Shaping a minibinder against a MarR family protein

A phenylalanine stands at the centre of this site, where several of the binder's helices converge. It belongs to the target, a MarR family transcriptional regulator from an Erysipelotrichaceae bacterium. The binder is a helical protein of 71 residues. Every structure and every change in binding described here is a computational prediction, unconfirmed by measurement.

Target sequence: MVDQPLSQQLSMAMDNIKRAQKHMRKVFNTDDKPLFLLMHFDEVAQGGSIKISALKEALGVTAAAATQFVKRLEHFGYVQRELDHSDRRIINVYLSPKGIETVNQTKACFGLALNGLVEDLGQEDTKTLIRLLNKTSIYLEKEFLK

Starting binder: QSPSSSSLAAALDFILTNLFFDEEFAKEYAKGFFEDDDDANDEVIEEFYELLKYIFKNAADYLARILRDLQ

Predicted structure:
Amino acid sequence: MVDQPLSQQLSMAMDNIKRAQKHMRKVFNTDDKPLFLLMHFDEVAQGGSIKISALKEALGVTAAAATQFVKRLEHFGYVQRELDHSDRRIINVYLSPKGIETVNQTKACFGLALNGLVEDLGQEDTKTLIRLLNKTSIYLEKEFLK
Amino acid sequence: QSPSSSSLAAALDFILTNLFFDEEFAKEYAKGFFEDDDDANDEVIEEFYELLKYIFKNAADYLARILRDLQ
């Protein structure tokens, strides 16, 4: 029996996913580590070293905020700072060995997590989900974003 | 060698946060970075929150690149 409007059913379905996500966060403490910052650093630095001034520009923030970004990653041992050999006023930031390992593990987990979902949904339903998510993205871009 | 359940959950959380932006989570996440920092002020905290919104918005492009490279 389908008595509720589709808009309400859609809202409830998304809320169910959000609740499951919040439950996972509590069970596994997924927000204890600055993984969002680490993965973004890896993307911006393209797996390499980046000057802190270039990082500030890439992040689009003030020096204070860029420093906090680096301090947080450094606190967890994910990045290291090094004075430039030719100009000691320049600070280079790069992934530590622990940072590299964590990035690689997280990337592998992205594939494993998504493949697990694909296997559970099956190929036909997964293709439909992808199509509908893409259509939703186009709607949002057209109506609300530029 | 094998990823832990915590690592898999963190990856799913990253993916789901990209799909379902949670403003409250992002604000709490940003505030958590400054609880031990006496030099932080509201302007720095707000700028960091805006950075997190940018990171979450661009996570889909990063994920797409990762998945392409796994082929």

Each design modifies the incumbent, the best binder so far, and is judged against it. Edited residues are always the binder's, and the partners they touch are the target's.

We begin with Pro3Leu, in the binder's opening loop, where proline rests on Cys109 and Leu112. With leucine installed, the binder is predicted to be about equivalent, so proline stays. Leucine also reaches Gln105 and Ala108, but extra contact at this fringe apparently counts for little.

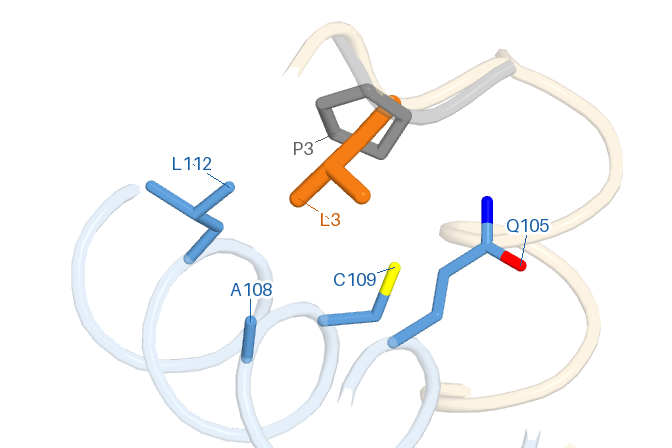
Pro3Leu beside the target's Gln105, Ala108, Cys109 and Leu112, with the old side chain gray, the new one orange and target residues blue. Only one of the repeated predictions is pictured each time, with dashes for its possible hydrogen bonds; a bond that most other predictions lack is treated as absent in the text.

Next comes Leu12Met/Ile15Met/Phe20Tyr. In helix 1, Leu12 touches Met24 and Ala113, and Ile15 touches Phe110 and Leu114; the loop residue Phe20 meets Ile17. Binding is expected to stay level, and the incumbent stands. Both methionines keep the same partners, suggesting tolerance for similar hydrophobic groups, while Tyr20 lies against Lys18 and hydrogen-bonds to Gln21.

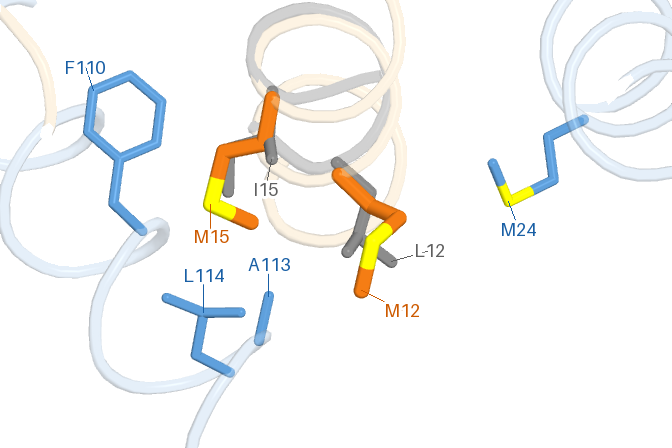
Leu12Met and Ile15Met with the target's Met24, Phe110, Ala113 and Leu114.

Ala10Phe changes a helix 1 residue that touches only Thr30. Introducing it greatly increases predicted affinity, and this becomes the incumbent. The ring keeps Thr30 and adds Leu35, Thr106 and the central Phe36, probably filling a largely hydrophobic space that alanine leaves empty. The binder's Tyr29 also gains hydrogen bonds to the backbone of the target's Leu35 and Phe36.

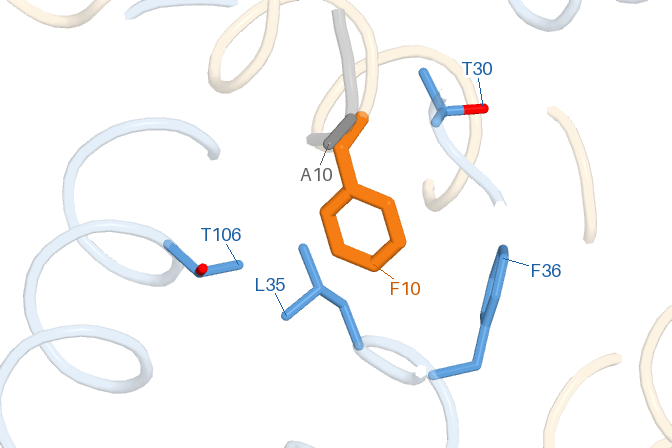
Ala10Phe with the target's Thr30, Leu35, Phe36 and Thr106.

Ile55Phe lies in helix 3, where isoleucine leans on His40. Under this edit the modelled interface becomes much weaker, and isoleucine is kept. The ring adds Phe36 and Met39, but the binder's Thr17 loses the target's Phe36, hinting that the bulk displaces its neighbours.

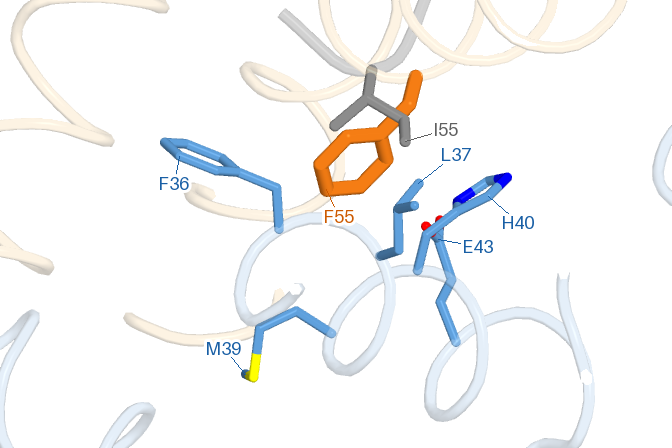
Ile55Phe with the target's Phe36, Met39 and His40.

Leu67Phe alters a helix 4 residue lying on Phe110 and Leu114. Relative to the incumbent, it is predicted to bind worse and is dropped. Phenylalanine keeps both partners and adds Gly111, so the contacts do not explain the loss.

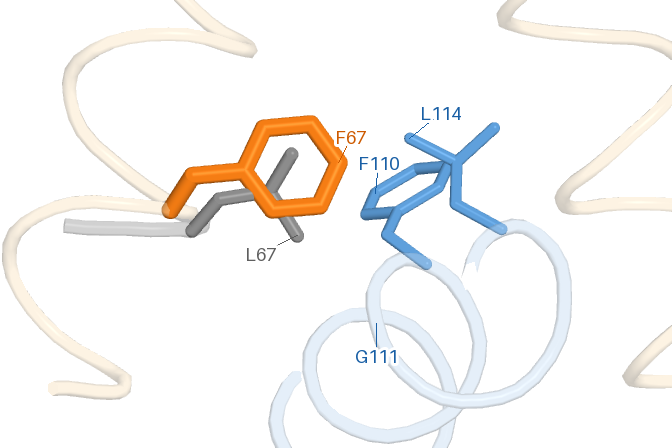
Leu67Phe with the target's Phe110, Gly111 and Leu114.

Gly32Arg adds a side chain in helix 2, where glycine has no lasting contact. With arginine installed, the binder is predicted to be superior, and the edit carries forward. Arginine forms a salt bridge with Asp31 and hydrogen-bonds to its backbone. A positive charge plausibly suits this target loop, which also carries Asp32.

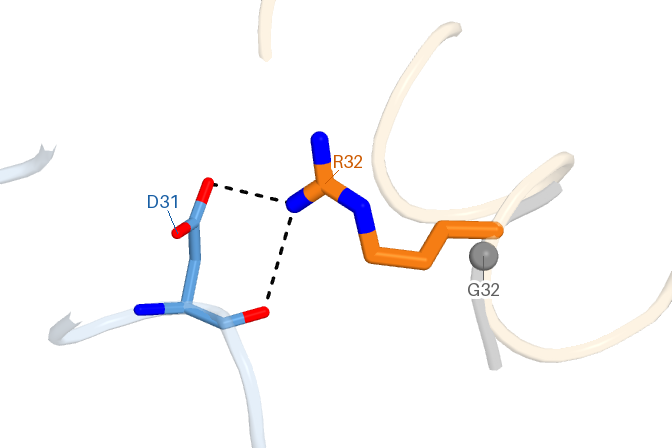
Gly32Arg with the target's Asp31.

In Phe14Tyr/Val44Thr/Leu70Asn, Phe14 of helix 1 starts against Phe36, Met39 and Phe110, Val44 of helix 3 has no regular partner, and Leu70, near the chain's end, touches Ala108. Binding is expected to increase, so all three edits join the incumbent. Tyr14 keeps the same partners, Thr44 grazes Gln68, and Asn70 brushes Lys107 and Ala108. These small shifts offer no clear explanation, and no single edit can take the credit.

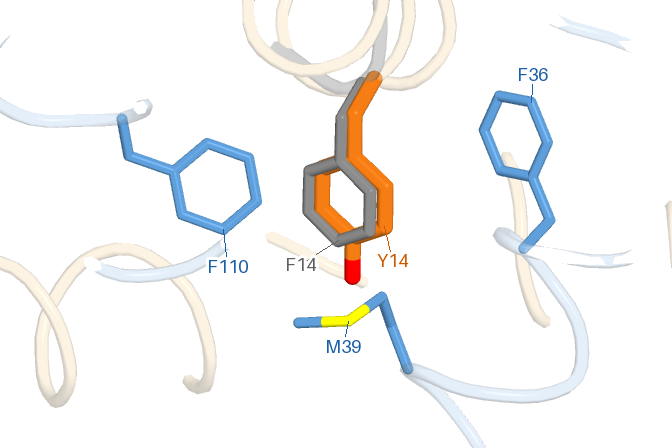
Phe14Tyr with the target's Phe36, Met39 and Phe110.

Phe20Tyr/Phe33Tyr/Arg65His follows. Phe20 now touches Lys18, Phe33 in helix 2 sits among Asp32, Lys33, Pro34, Arg72 and Phe76, and Arg65 in helix 4 only skims Glu43. Introducing the set sharply decreases predicted affinity, and it is discarded. Tyr20 keeps Lys18, His65 has no stable partner, and Tyr33 gains Leu37 but loses Asp32, Lys33 and Phe76. The hydroxyl may unseat that ring, though the three effects cannot be separated.

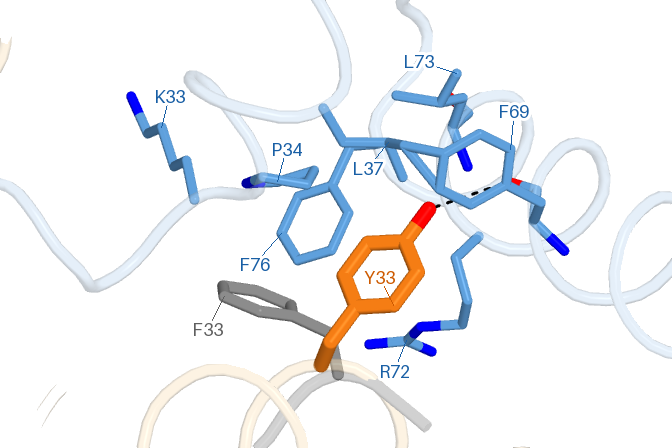
Phe33Tyr with the target's Lys33, Pro34, Leu37, Arg72 and Phe76.

Tyr54Glu replaces a helix 3 ring that lies against His40. Under this edit the computed interface becomes weaker, so tyrosine stays. Glutamate makes no persistent contact, suggesting that the histidine is better served by a broad ring than by a carboxylate.

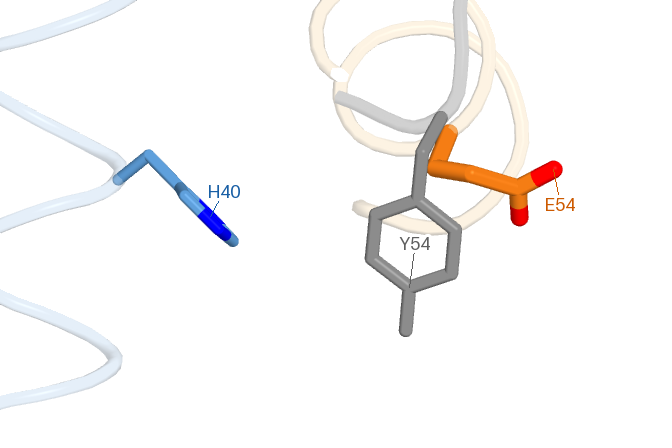
Tyr54Glu with the target's His40.

Arg32Glu reverses the charge of the residue paired with Asp31. Relative to the incumbent, it is predicted to bind far worse, and arginine remains. The salt bridge and hydrogen bond give way to two neighbouring negative charges. Taken with the glycine result, this points to charge complementarity at the acidic loop.

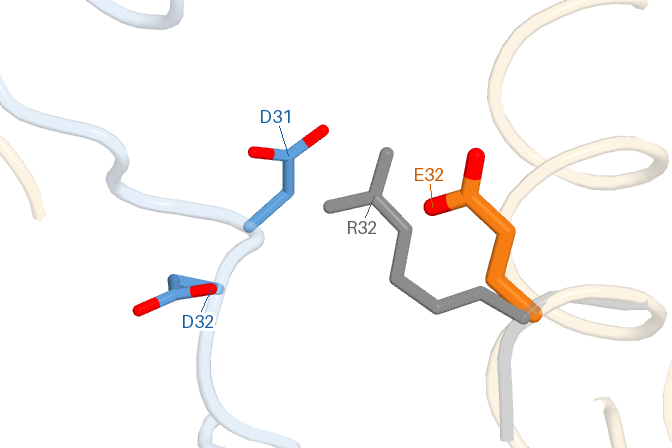
Arg32Glu with the target's Asp31 and Asp32.

Phe10Gln changes the ring lodged among Thr30, Leu35, Phe36 and Thr106. With glutamine installed, the binder is predicted to be much inferior and is set aside. Glutamine touches only Thr30 and Lys33. Length alone seems insufficient here, since a flexible amide offers little nonpolar surface.

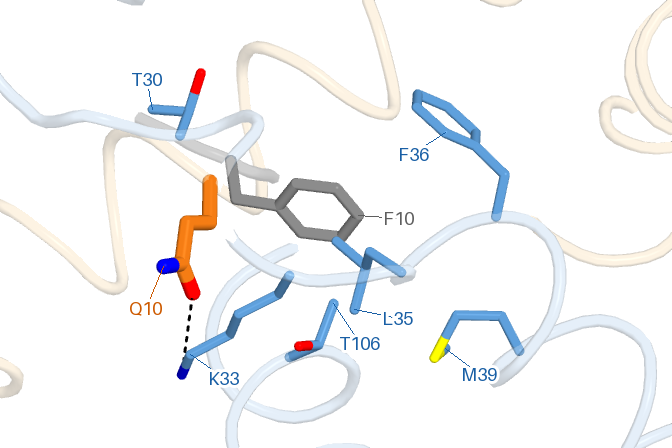
Phe10Gln with the target's Thr30, Lys33, Leu35, Phe36 and Thr106.

Glu47Asp shortens a helix 3 residue that touches Val61, Thr62 and Ala65 and hydrogen-bonds to both the side chain and backbone of Thr62. Binding is expected to stay level, and glutamate is retained. Aspartate preserves the Ala65 contact and the bond to the threonine side chain, which may be all this position needs.

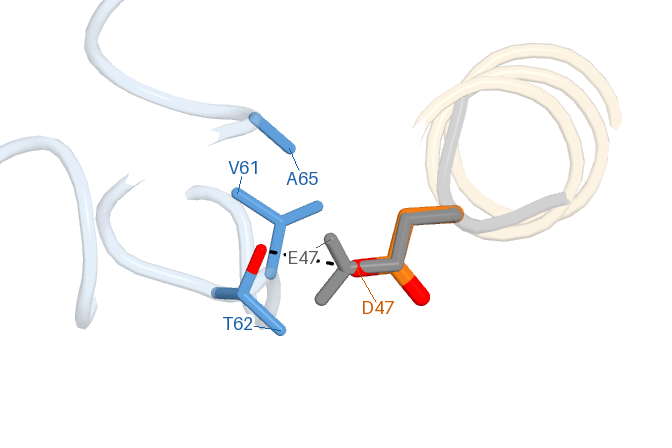
Glu47Asp with the target's Val61, Thr62 and Ala65.

Phe48Leu, next door, alters a residue resting on Ala65, Gln68 and Phe69. Introducing it increases predicted affinity, making this the incumbent. Leucine gives up Phe69, but the binder's Ala40 now reaches the target's Gln68, and its Ile55 reaches the target's Phe36. The smaller side chain may let helix 3 settle more snugly.

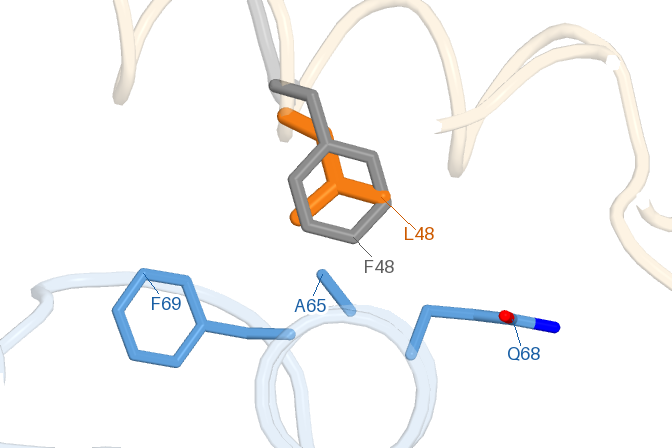
Phe48Leu with the target's Ala65, Gln68 and Phe69.

Ser5Leu/Ala11Leu/Tyr14Lys falls within helix 1, where Ser5 touches Phe28, Ala11 touches Cys109 and Phe110, and Tyr14 spans Phe36, Met39 and Phe110. Under these edits the modelled interface becomes much weaker, and none is kept. Leu5 stays on Phe28, Leu11 adds Thr106 and Ala113, and Lys14 retains only Phe36. A charge among hydrophobic residues or crowding at position 11 could be responsible.

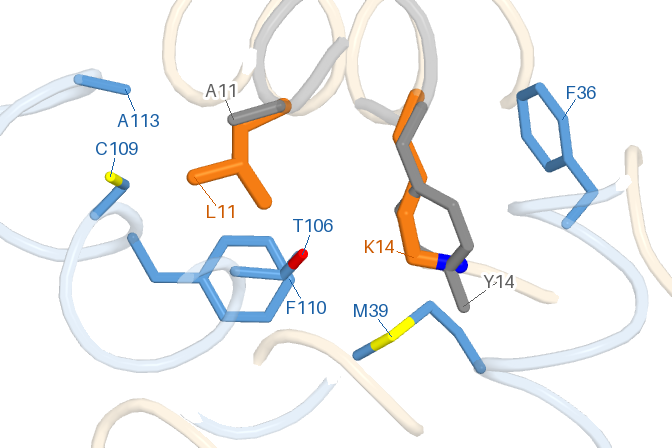
Ala11Leu and Tyr14Lys with the target's Phe36, Met39, Thr106, Cys109, Phe110 and Ala113.

Phe10Val/Leu12Pro/Asp37Met changes the ring beside Phe36, the leucine on Met24 and Ala113, and a loop aspartate salt-bridged to Lys71. Relative to the incumbent, it is predicted to bind far worse and is dropped. Val10 misses Phe36, Pro12 loses Ala113, and Met37 trades the salt bridge for contact with Gln68 and Arg72. Proline also tends to disrupt helices, so several causes are plausible.

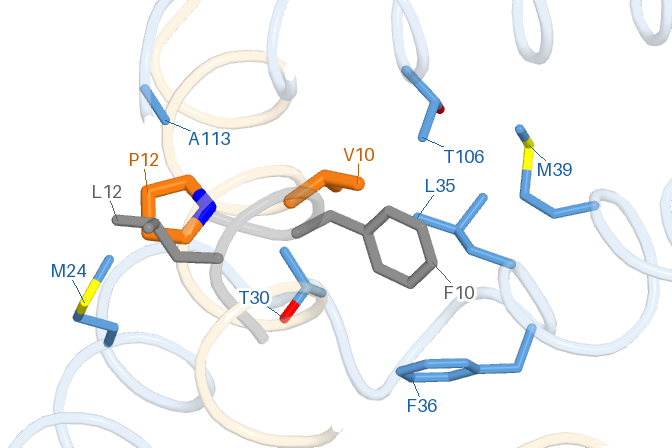
Phe10Val and Leu12Pro with the target's Met24, Thr30, Leu35, Phe36, Thr106 and Ala113.

Ile66Glu sits in helix 4, where isoleucine touches Lys107 and Phe110. With glutamate installed, the binder is predicted to be inferior, so isoleucine stays. Glutamate forms a salt bridge with Lys107 but leaves Phe110 and approaches the like-charged Asp42, costs that probably outweigh the new pairing.

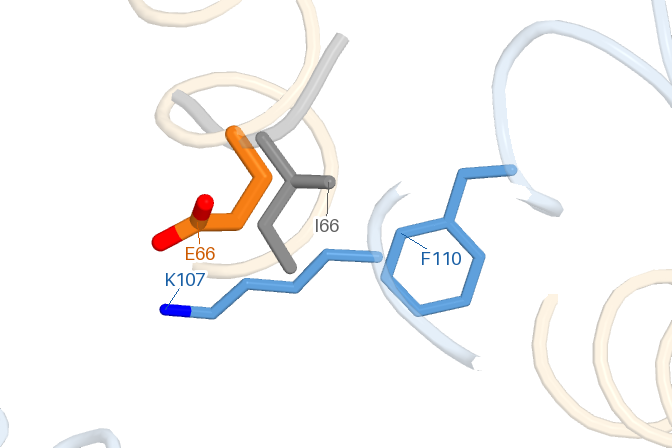
Ile66Glu with the target's Lys107 and Phe110.

Ile55Ser shrinks the helix 3 residue that now touches Phe36 and His40. Binding is expected to decrease steeply, and the incumbent stands. Serine keeps only His40, while the binder's Leu48 and Leu51 lose the target's Gln68 and Val61, respectively. Since phenylalanine also fares badly, this position appears to need a medium-sized hydrophobic group.

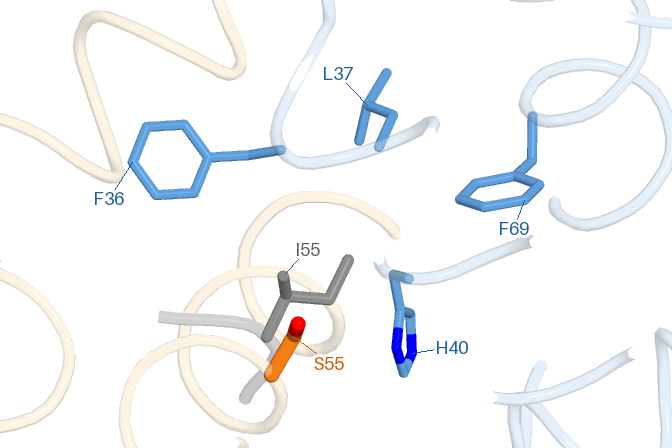
Ile55Ser with the target's Phe36 and His40.

The best design overall is Ala10Phe/Phe14Tyr/Gly32Arg/Val44Thr/Phe48Leu/Leu70Asn. It is predicted to bind far better than the start, through a confidently modelled interface.

Final binder: QSPSSSSLAFALDYILTNLFFDEEFAKEYAKRFFEDDDDANDETIEELYELLKYIFKNAADYLARILRDNQ

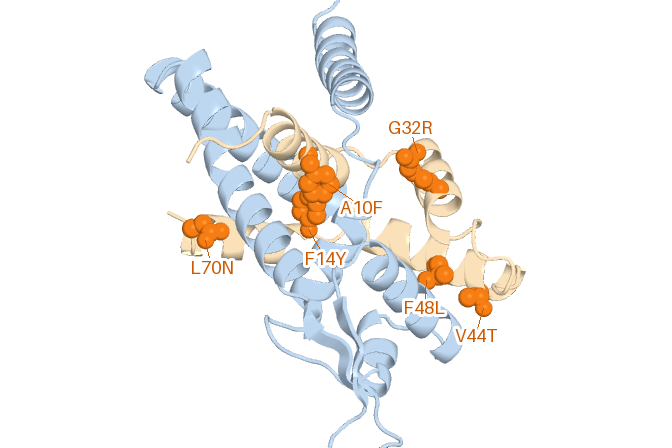
The final complex, with the target pale blue, the binder pale orange and side chains that differ from the start as orange spheres.

The predictions favor a hydrophobic core around the target's Phe36 and Phe110. On the binder, that means phenylalanine at 10, an aromatic ring at 14, isoleucine at 55 and 66, and leucine at 67, with tyrosine at 54 against the target's His40. Around that core they favor arginine at 32, facing the target's acidic loop, and leucine over phenylalanine at 48, while either acidic residue at 47 can hydrogen-bond to the target's Thr62. They disfavor small or polar side chains at 10 and 55, glutamate at 32, 54 or 66, and phenylalanine at 55 or 67, where touching more of the target comes with weaker predicted binding.